Designing a minibinder against the ZMYND11 bromodomain

The target is the bromodomain of mouse zinc finger MYND domain-containing protein 11 (ZMYND11).

Target sequence: KKKHSNKQEMGTYLRFIVSRMKERAIDLNKKGKDSKHPMYRRLVHSAVDVPTIQEKVNEGKYRSYEEFKADAQLLLHNTVIFYGADSEQADIARMLYKDTCHELDEL

Starting binder sequence: SRRRRDRRRVRRALRRILRRLRRRVVREARRSGMSIEEALELHALEAFQEALRVMSDVLSRYEGEEYLEMARELREELRESVDEFLEEMESL

In silico complex, binder last:
């Protein structure tokens, strides 16, 4: 039985997940530092990309939970690369990805 | 080794992406009269999204300790490439 094959119901779940990601992404932005080139942090941080995921959810562009999960994994990898695997930001991103996978597996 | 080959591939991709970004920034600054910094902020997002996608695709093939080591190495490649790029842009 496909519990979330309805596109509207999937959109509701994804908006909830994105809202949680945005709350934690705000914390990530406030704590990021890079000493050699201040512009490096500004330019690359924007590419770590929660806003694009939010736009895709709002516009109904995800056709499946698998597509959303792939973008969430990309976000995790981007965060690990930009902030470092041992960073607080990476811990938050791993927890969010784990939660996302758990929510989707419940379906 | 696979890890060394992947690092070299990423370095080449980053150079290509940043060279393209430099061309777009210079062209935009000349056409529009905006500063180099303003043009960078206008055009850099797409370039860095592409760079991170390339690196993340590579990173996704690793697990465990090799994932952590590759992540550290990719972060260093990104920082080195962007630092060099920004120094070049300041010399324009």
């Amino acid at each position: 039985k496909k519990k979330h094959s309805n596109k509207q119901e999937m959109g509701t779940y994804l908006r909830f997940i994105v809202s949680r990601m945005k709350e934690r992404a705000i914390d990530l932005n406030k704590k990021g530092k890079d000493s050699k080139h201040p512009m490096y942090r500004r330019l690359v941080h924007s590419a770590v990309d929660v806003p694009t995921i939010q736009e895709k959810v709002n516009e109904g562009k995800y056709r499946s939970y698998e597509e959303f999960k792939a973008d969430a994994q990309l976000l995790l990898h981007n965060t690990v690369i930009f902030y470092g695997a041992d960073s607080e930001q990476a811990d938050i991103a791993r927890m969010l990805y784990k939660d996302t996978c758990h929510e989707l597996d419940e379906l | 080794s696979r890890r060394r080959r992947d690092r070299r591939r990423v370095r080449r991709a980053l150079r290509r992406i940043l060279r393209r970004l430099r061309r777009r920034v210079v062209r935009e600054a000349r056409r529009s009269g905006m500063s180099i910094e303003e043009a960078l902020e206008l055009h850099a997002l797409e370039a860095f999204q592409e760079a991170l996608r390339v690196m993340s695709d590579v990173l996704s093939r690793y697990e465990g300790e090799e994932y952590l080591e590759m992540a550290r190495e990719l972060r260093e490649e990104l920082r080195e490439s962007v630092d060099e790029f920004l120094e070049e842009m300041e010399s324009l």

All structures and outcomes here come from computation, not from laboratory measurement.

1. Q: Could S56Y give the binder a tighter hold on the target? A: No, a far looser hold is predicted. On binder helix 2, S56 rests against target H77 and hydrogen-bonds to target N78. The tyrosine variant cannot be placed reliably on the target, so its contacts are unknown. Plausibly, a large ring does not fit where a small hydroxyl does. The starting design remains the incumbent.

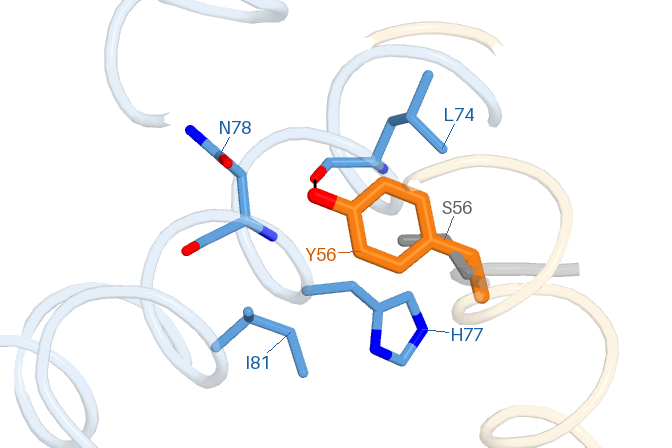
S56Y near target L74, H77, N78 and I81, with the old side chain gray, the new one orange and target residues blue. Only one of the repeated predictions is pictured each time, with dashes for its possible hydrogen bonds; only those that persist from model to model count as bonds in the text.

2. Q: What would you expect R79F to do to the strength of binding, if anything? A: It is predicted to weaken it. R79, on binder helix 3, lies against target Y40. Phenylalanine keeps that contact, adds a backbone hydrogen bond to it and reaches target L43. However, the binder shifts, and its E37 loses target M39 and a salt bridge to target R42. Accommodating the rigid ring may cost more than it gains. The incumbent stays.

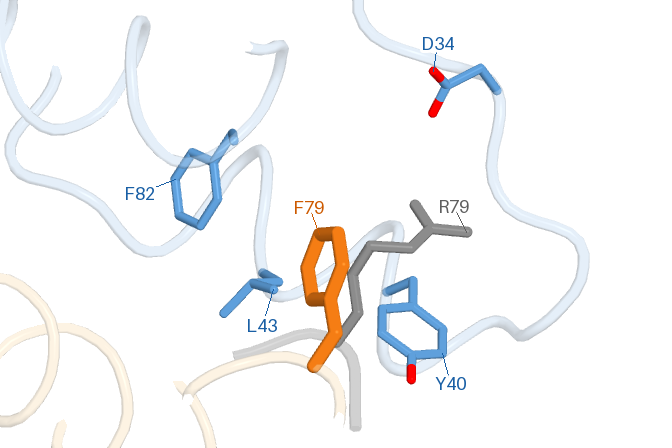
R79F beside target D34, Y40, L43 and F82.

3. Q: Is the variant with S60D and R75H predicted to be the better binder here? A: No, it is predicted to be comparable. On binder helix 2, S60 only grazes target H77, whereas aspartate hydrogen-bonds to target Q73 and H77. On helix 3, histidine preserves the arginine's hydrogen bonds to the backbone of target I81 and F82, while its packing moves to target Y83 and G84. Binder F48 and L52 lose nonpolar contacts, which may offset the gains. Neither mutation is kept.

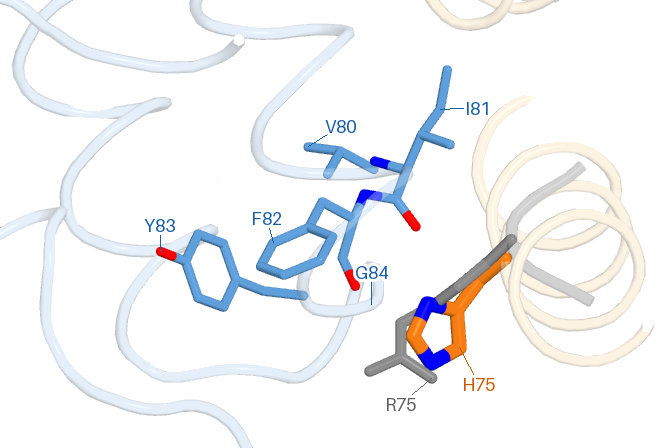
R75H with target V80, I81, F82, Y83 and G84.

4. Q: Does R75Y improve predicted binding to the target? A: No, it makes predicted binding worse. Tyrosine still touches target I81 and F82 but no longer hydrogen-bonds to their backbone. The binder also moves, separating its E37 from target M39 and R42, and its A44 from target L43. The lost hydrogen bonds need not be the cause, since a long, rigid aromatic group may simply fit poorly here. The incumbent keeps R75.

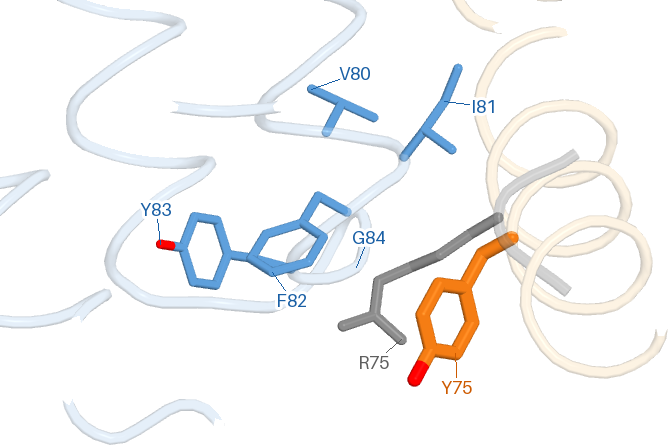
R75Y alongside the target stretch from V80 to G84.

5. Q: Could R79N tighten the binder's hold on the target? A: Yes, the modelled hold is slightly tighter. Where arginine leans on target Y40, asparagine hydrogen-bonds to it. Binder E41, L45 and F48 gain contacts with target M39, L43 and A47 respectively, while binder E37 and L52 give some up. A compact polar side chain seems to suit the space beside the tyrosine, though the hydrogen bond itself may not be the reason. R79N joins the incumbent.

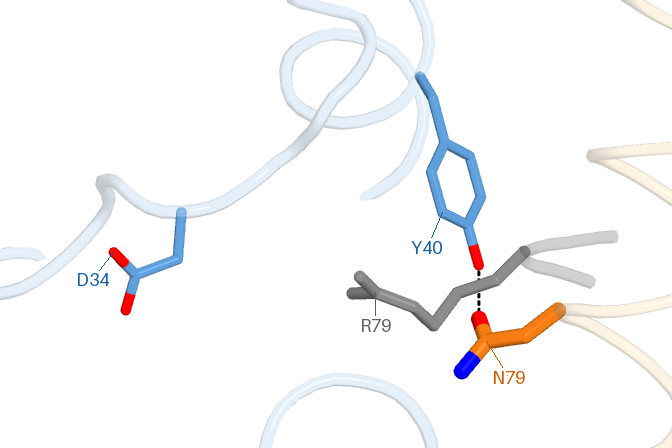
R79N near target D34 and Y40.

6. Q: What effect, if any, would you expect L52R to have on binding strength? A: It is expected to weaken it greatly. L52, on binder helix 2, sits against target L74 and N78. Arginine leaves target L74, hydrogen-bonds to the backbone of target V44 and touches target H45, A47, N78 and F82. Meanwhile, binder L40 and E41 lose target M39. A likely explanation is that this site favors a nonpolar side chain, as removing water from a charged group is costly. The mutation is dropped.

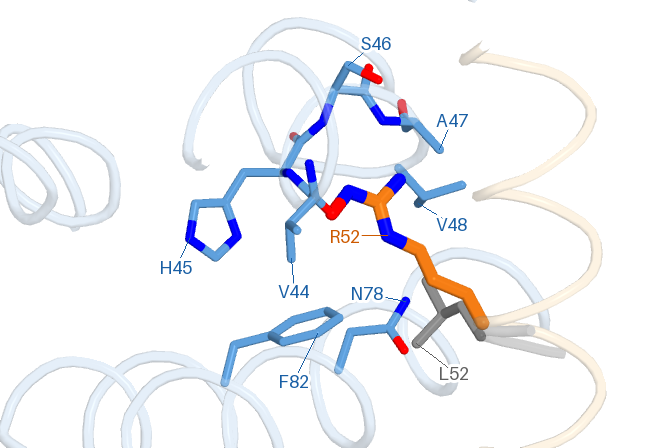
L52R among target V44, H45, A47, N78 and F82.

7. Q: Is the N79G variant predicted to be the better binder? A: No, it is predicted to be far worse. Glycine loses the hydrogen bond to target Y40 and hardly reaches that residue. The binder repositions, and its A44 and L45 come away from target L43. Glycine both removes the side chain and tends to destabilize helices, so the damage may extend beyond the local contact. N79 stays.

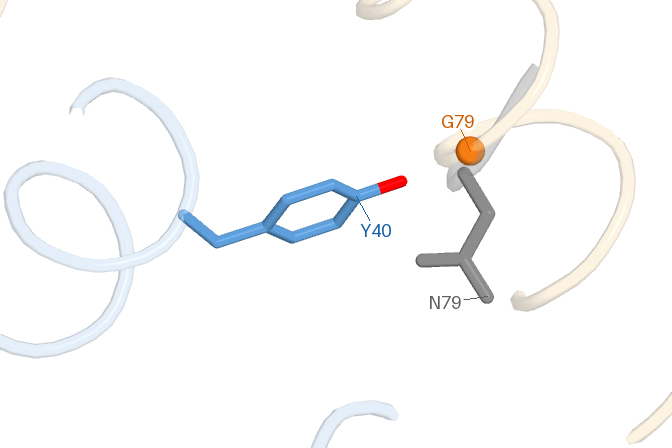
N79G next to target Y40.

8. Q: Do M70L and L86F together improve predicted binding? A: No, the computed effect is roughly neutral. Both lie on binder helix 3. Position 70 has no lasting contact with the target as either methionine or leucine. L86 touches target H37, and phenylalanine extends that contact to target M39, while binder N79 loses its hydrogen bond to target Y40. These changes may cancel, or each may matter little. The incumbent is unchanged.

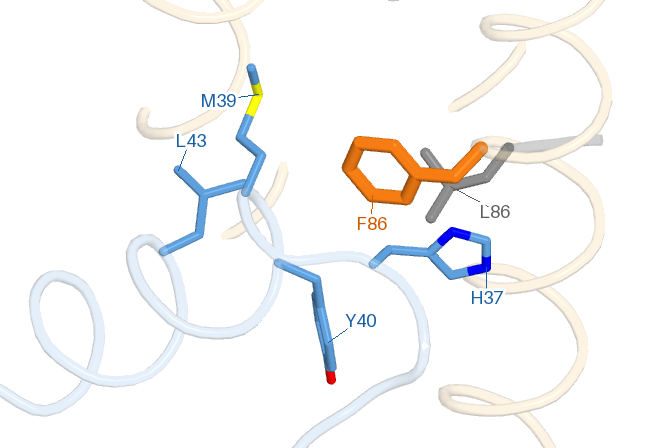
L86F with target H37, M39, Y40 and L43.

9. Q: Could Q49D and E90L give the binder a tighter hold? A: No, the predicted hold is far looser. Q49, on binder helix 2, contacts target A47 and hydrogen-bonds to its backbone, while E90, on helix 3, makes no consistent contact. The variant has no dependable bound arrangement to inspect. Aspartate is shorter than glutamine and lacks its side-chain hydrogen-bond donor, which makes Q49D a suspect, but the mutations are not tested separately. Both are discarded.

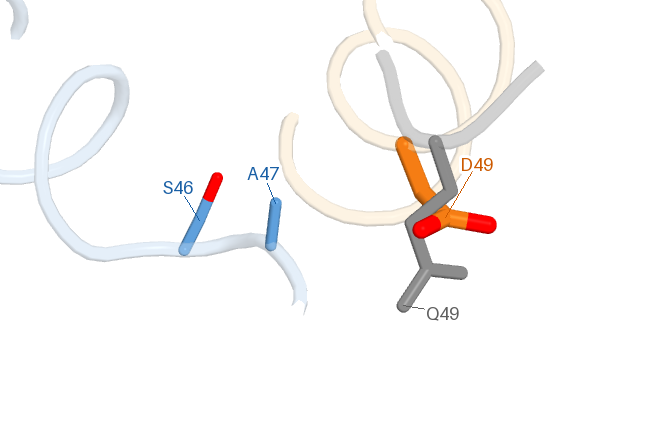
Q49D beside target S46 and A47.

10. Q: What would you expect L52Q and Y67I to do to binding strength? A: They are predicted to weaken it. Glutamine at binder position 52 hydrogen-bonds to target N78 and the backbone of target V44, but gives up the leucine's contact with target L74. On binder helix 3, Y67 both touches and hydrogen-bonds to target H77, whereas isoleucine merely brushes target V80. Either the added polarity at 52 or the loss of the tyrosine could be responsible. The incumbent stands.

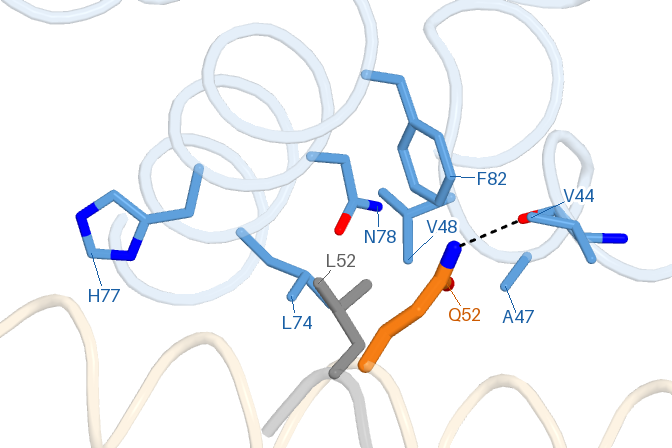
L52Q among target V44, A47, L74, H77 and N78.

11. Q: Is the variant with L45V and L86F predicted to be the better binder? A: No, it is predicted to be about the same. L45, on binder helix 2, spans target L43, S46 and A47, of which the shorter valine reaches only S46. Phenylalanine at binder position 86 touches just target H37 this time, as leucine does. A new salt bridge from binder R75 to target D34 may help offset the thinner packing along helix 2. Neither mutation is carried forward.

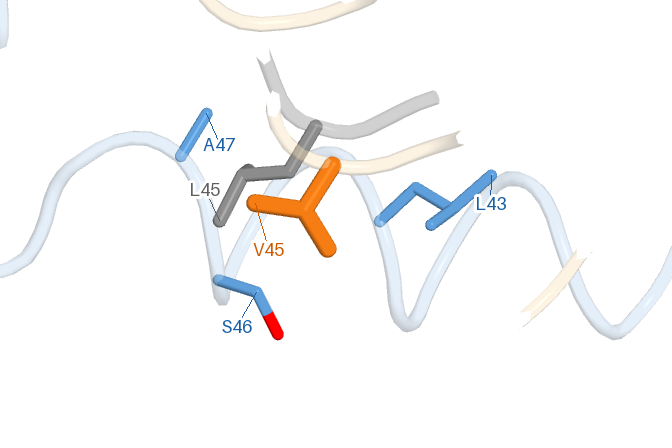
L45V near target L43, S46 and A47.

12. Q: Do L78N and L86F improve predicted binding to the target? A: Yes, the predicted gain is large. On binder helix 3, L78 rests against target Y40, while asparagine hydrogen-bonds to that tyrosine and touches target I81. Binder F86 now covers target M39 and Y40 as well as H37, and binder N79 loses its hydrogen bond to target Y40. Since L86F brings no net gain with its partners in trials 8 and 11, L78N or the pairing probably matters, but L78N is never tested alone. Both mutations enter the incumbent.

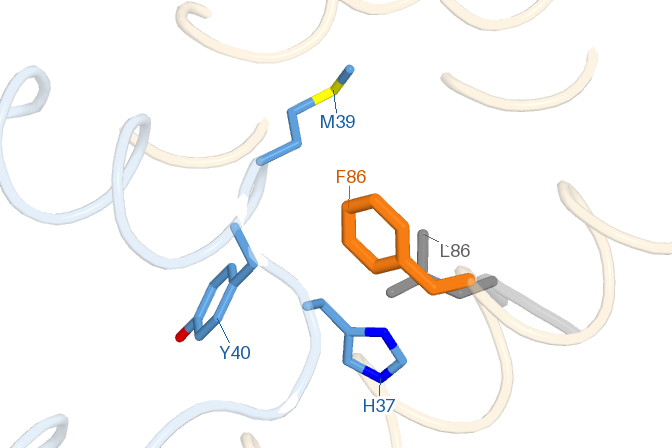
L86F beside target H37, M39 and Y40.

13. Q: Could R53V and S60K give the binder a firmer grip? A: Yes, a slightly firmer one is predicted. Both sit on binder helix 2. Valine keeps the arginine's contact with target L74, and lysine lies against target Q73, where serine only skims target Q73 and H77. A nonpolar neighbor may suit the target leucine, and lysine has more reach than serine, but the small gain cannot be assigned to either. The incumbent takes both.

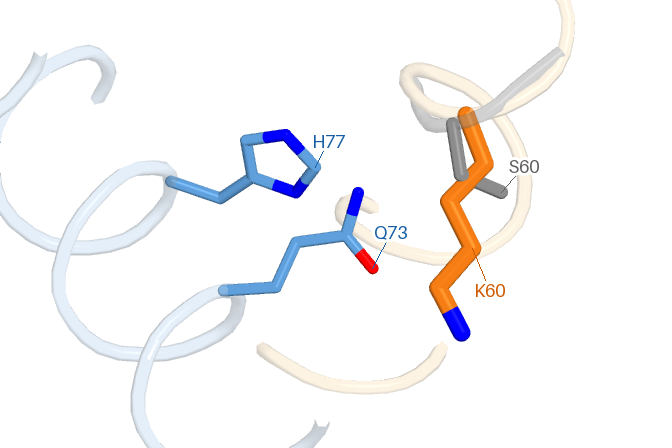
S60K with target Q73 and H77.

14. Q: How would you expect Q49N and K60S to change binding strength, if at all? A: They are expected to weaken it. Asparagine retains the amide at binder position 49 but is one carbon shorter, and it loses the hydrogen bond to the backbone of target A47 along with most of the contact. Serine at 60 again falls almost out of reach of target Q73. Side-chain length seems to matter at one or both positions. Q49 and K60 stay.

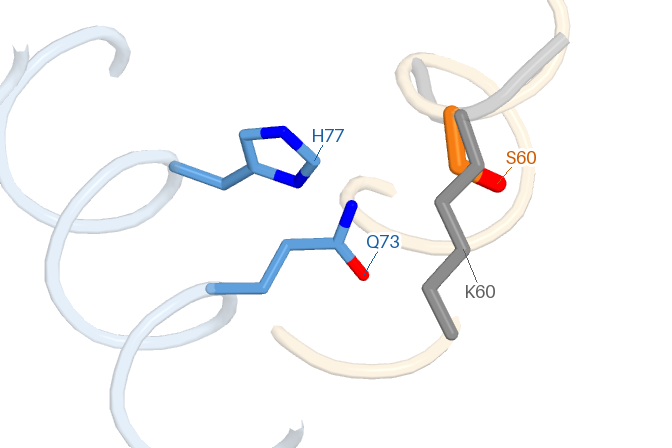
K60S near target Q73 and H77.

15. Q: Is the R75M variant predicted to be the better binder here? A: No, it is predicted to be comparable. Methionine keeps the arginine's contacts with target I81 and G84 but loses the hydrogen bonds to the backbone of target I81 and F82. Those bonds thus appear dispensable in this design, which fits the idea that shape is the tyrosine's problem in trial 4. The incumbent retains R75.

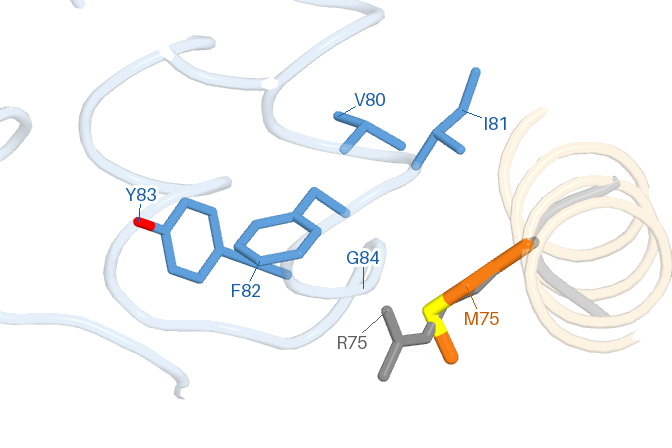
R75M alongside target V80, I81, F82, Y83 and G84.

The best design overall is the incumbent from trial 13. It carries R53V, S60K, L78N, R79N and L86F, and is predicted to bind far better than the starting design, with a confidently modelled interface.

Final binder sequence: SRRRRDRRRVRRALRRILRRLRRRVVREARRSGMSIEEALELHALEAFQEALVVMSDVLKRYEGEEYLEMARELREENNESVDEFFEEMESL

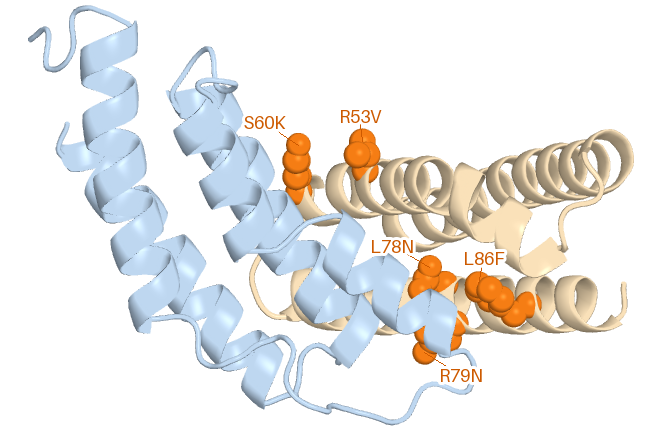
The whole final complex, with the target pale blue, the binder pale orange and side chains that differ from the start as orange spheres.

The predictions favor a binder that lays two helices across the target, combining nonpolar packing with well-placed polar groups. On binder helix 2, L40, A44, L45 and F48 cover target M39, Y40, L43, S46 and A47, while L52, V53, M55 and L59 cover target L74, H77, N78 and I81. The favored design has leucine at 52, a small serine at 56, a glutamine long enough to reach the backbone of target A47 at 49, and perhaps a long side chain at 60. Binder E41 and E87 add salt bridges to target R42 and K36.

On binder helix 3, the predictions most favor asparagine at 78 together with phenylalanine at 86, both meeting target Y40. They also favor a compact polar residue at 79, and the best design keeps Y67 against target H77. Position 75 accepts a flexible arginine or methionine.

The predictions argue against tyrosine at binder positions 56 and 75, phenylalanine or glycine at 79, and arginine at 52. Shortening Q49, putting glutamine at 52 and replacing Y67 also look unfavorable, although that evidence comes only from paired mutations.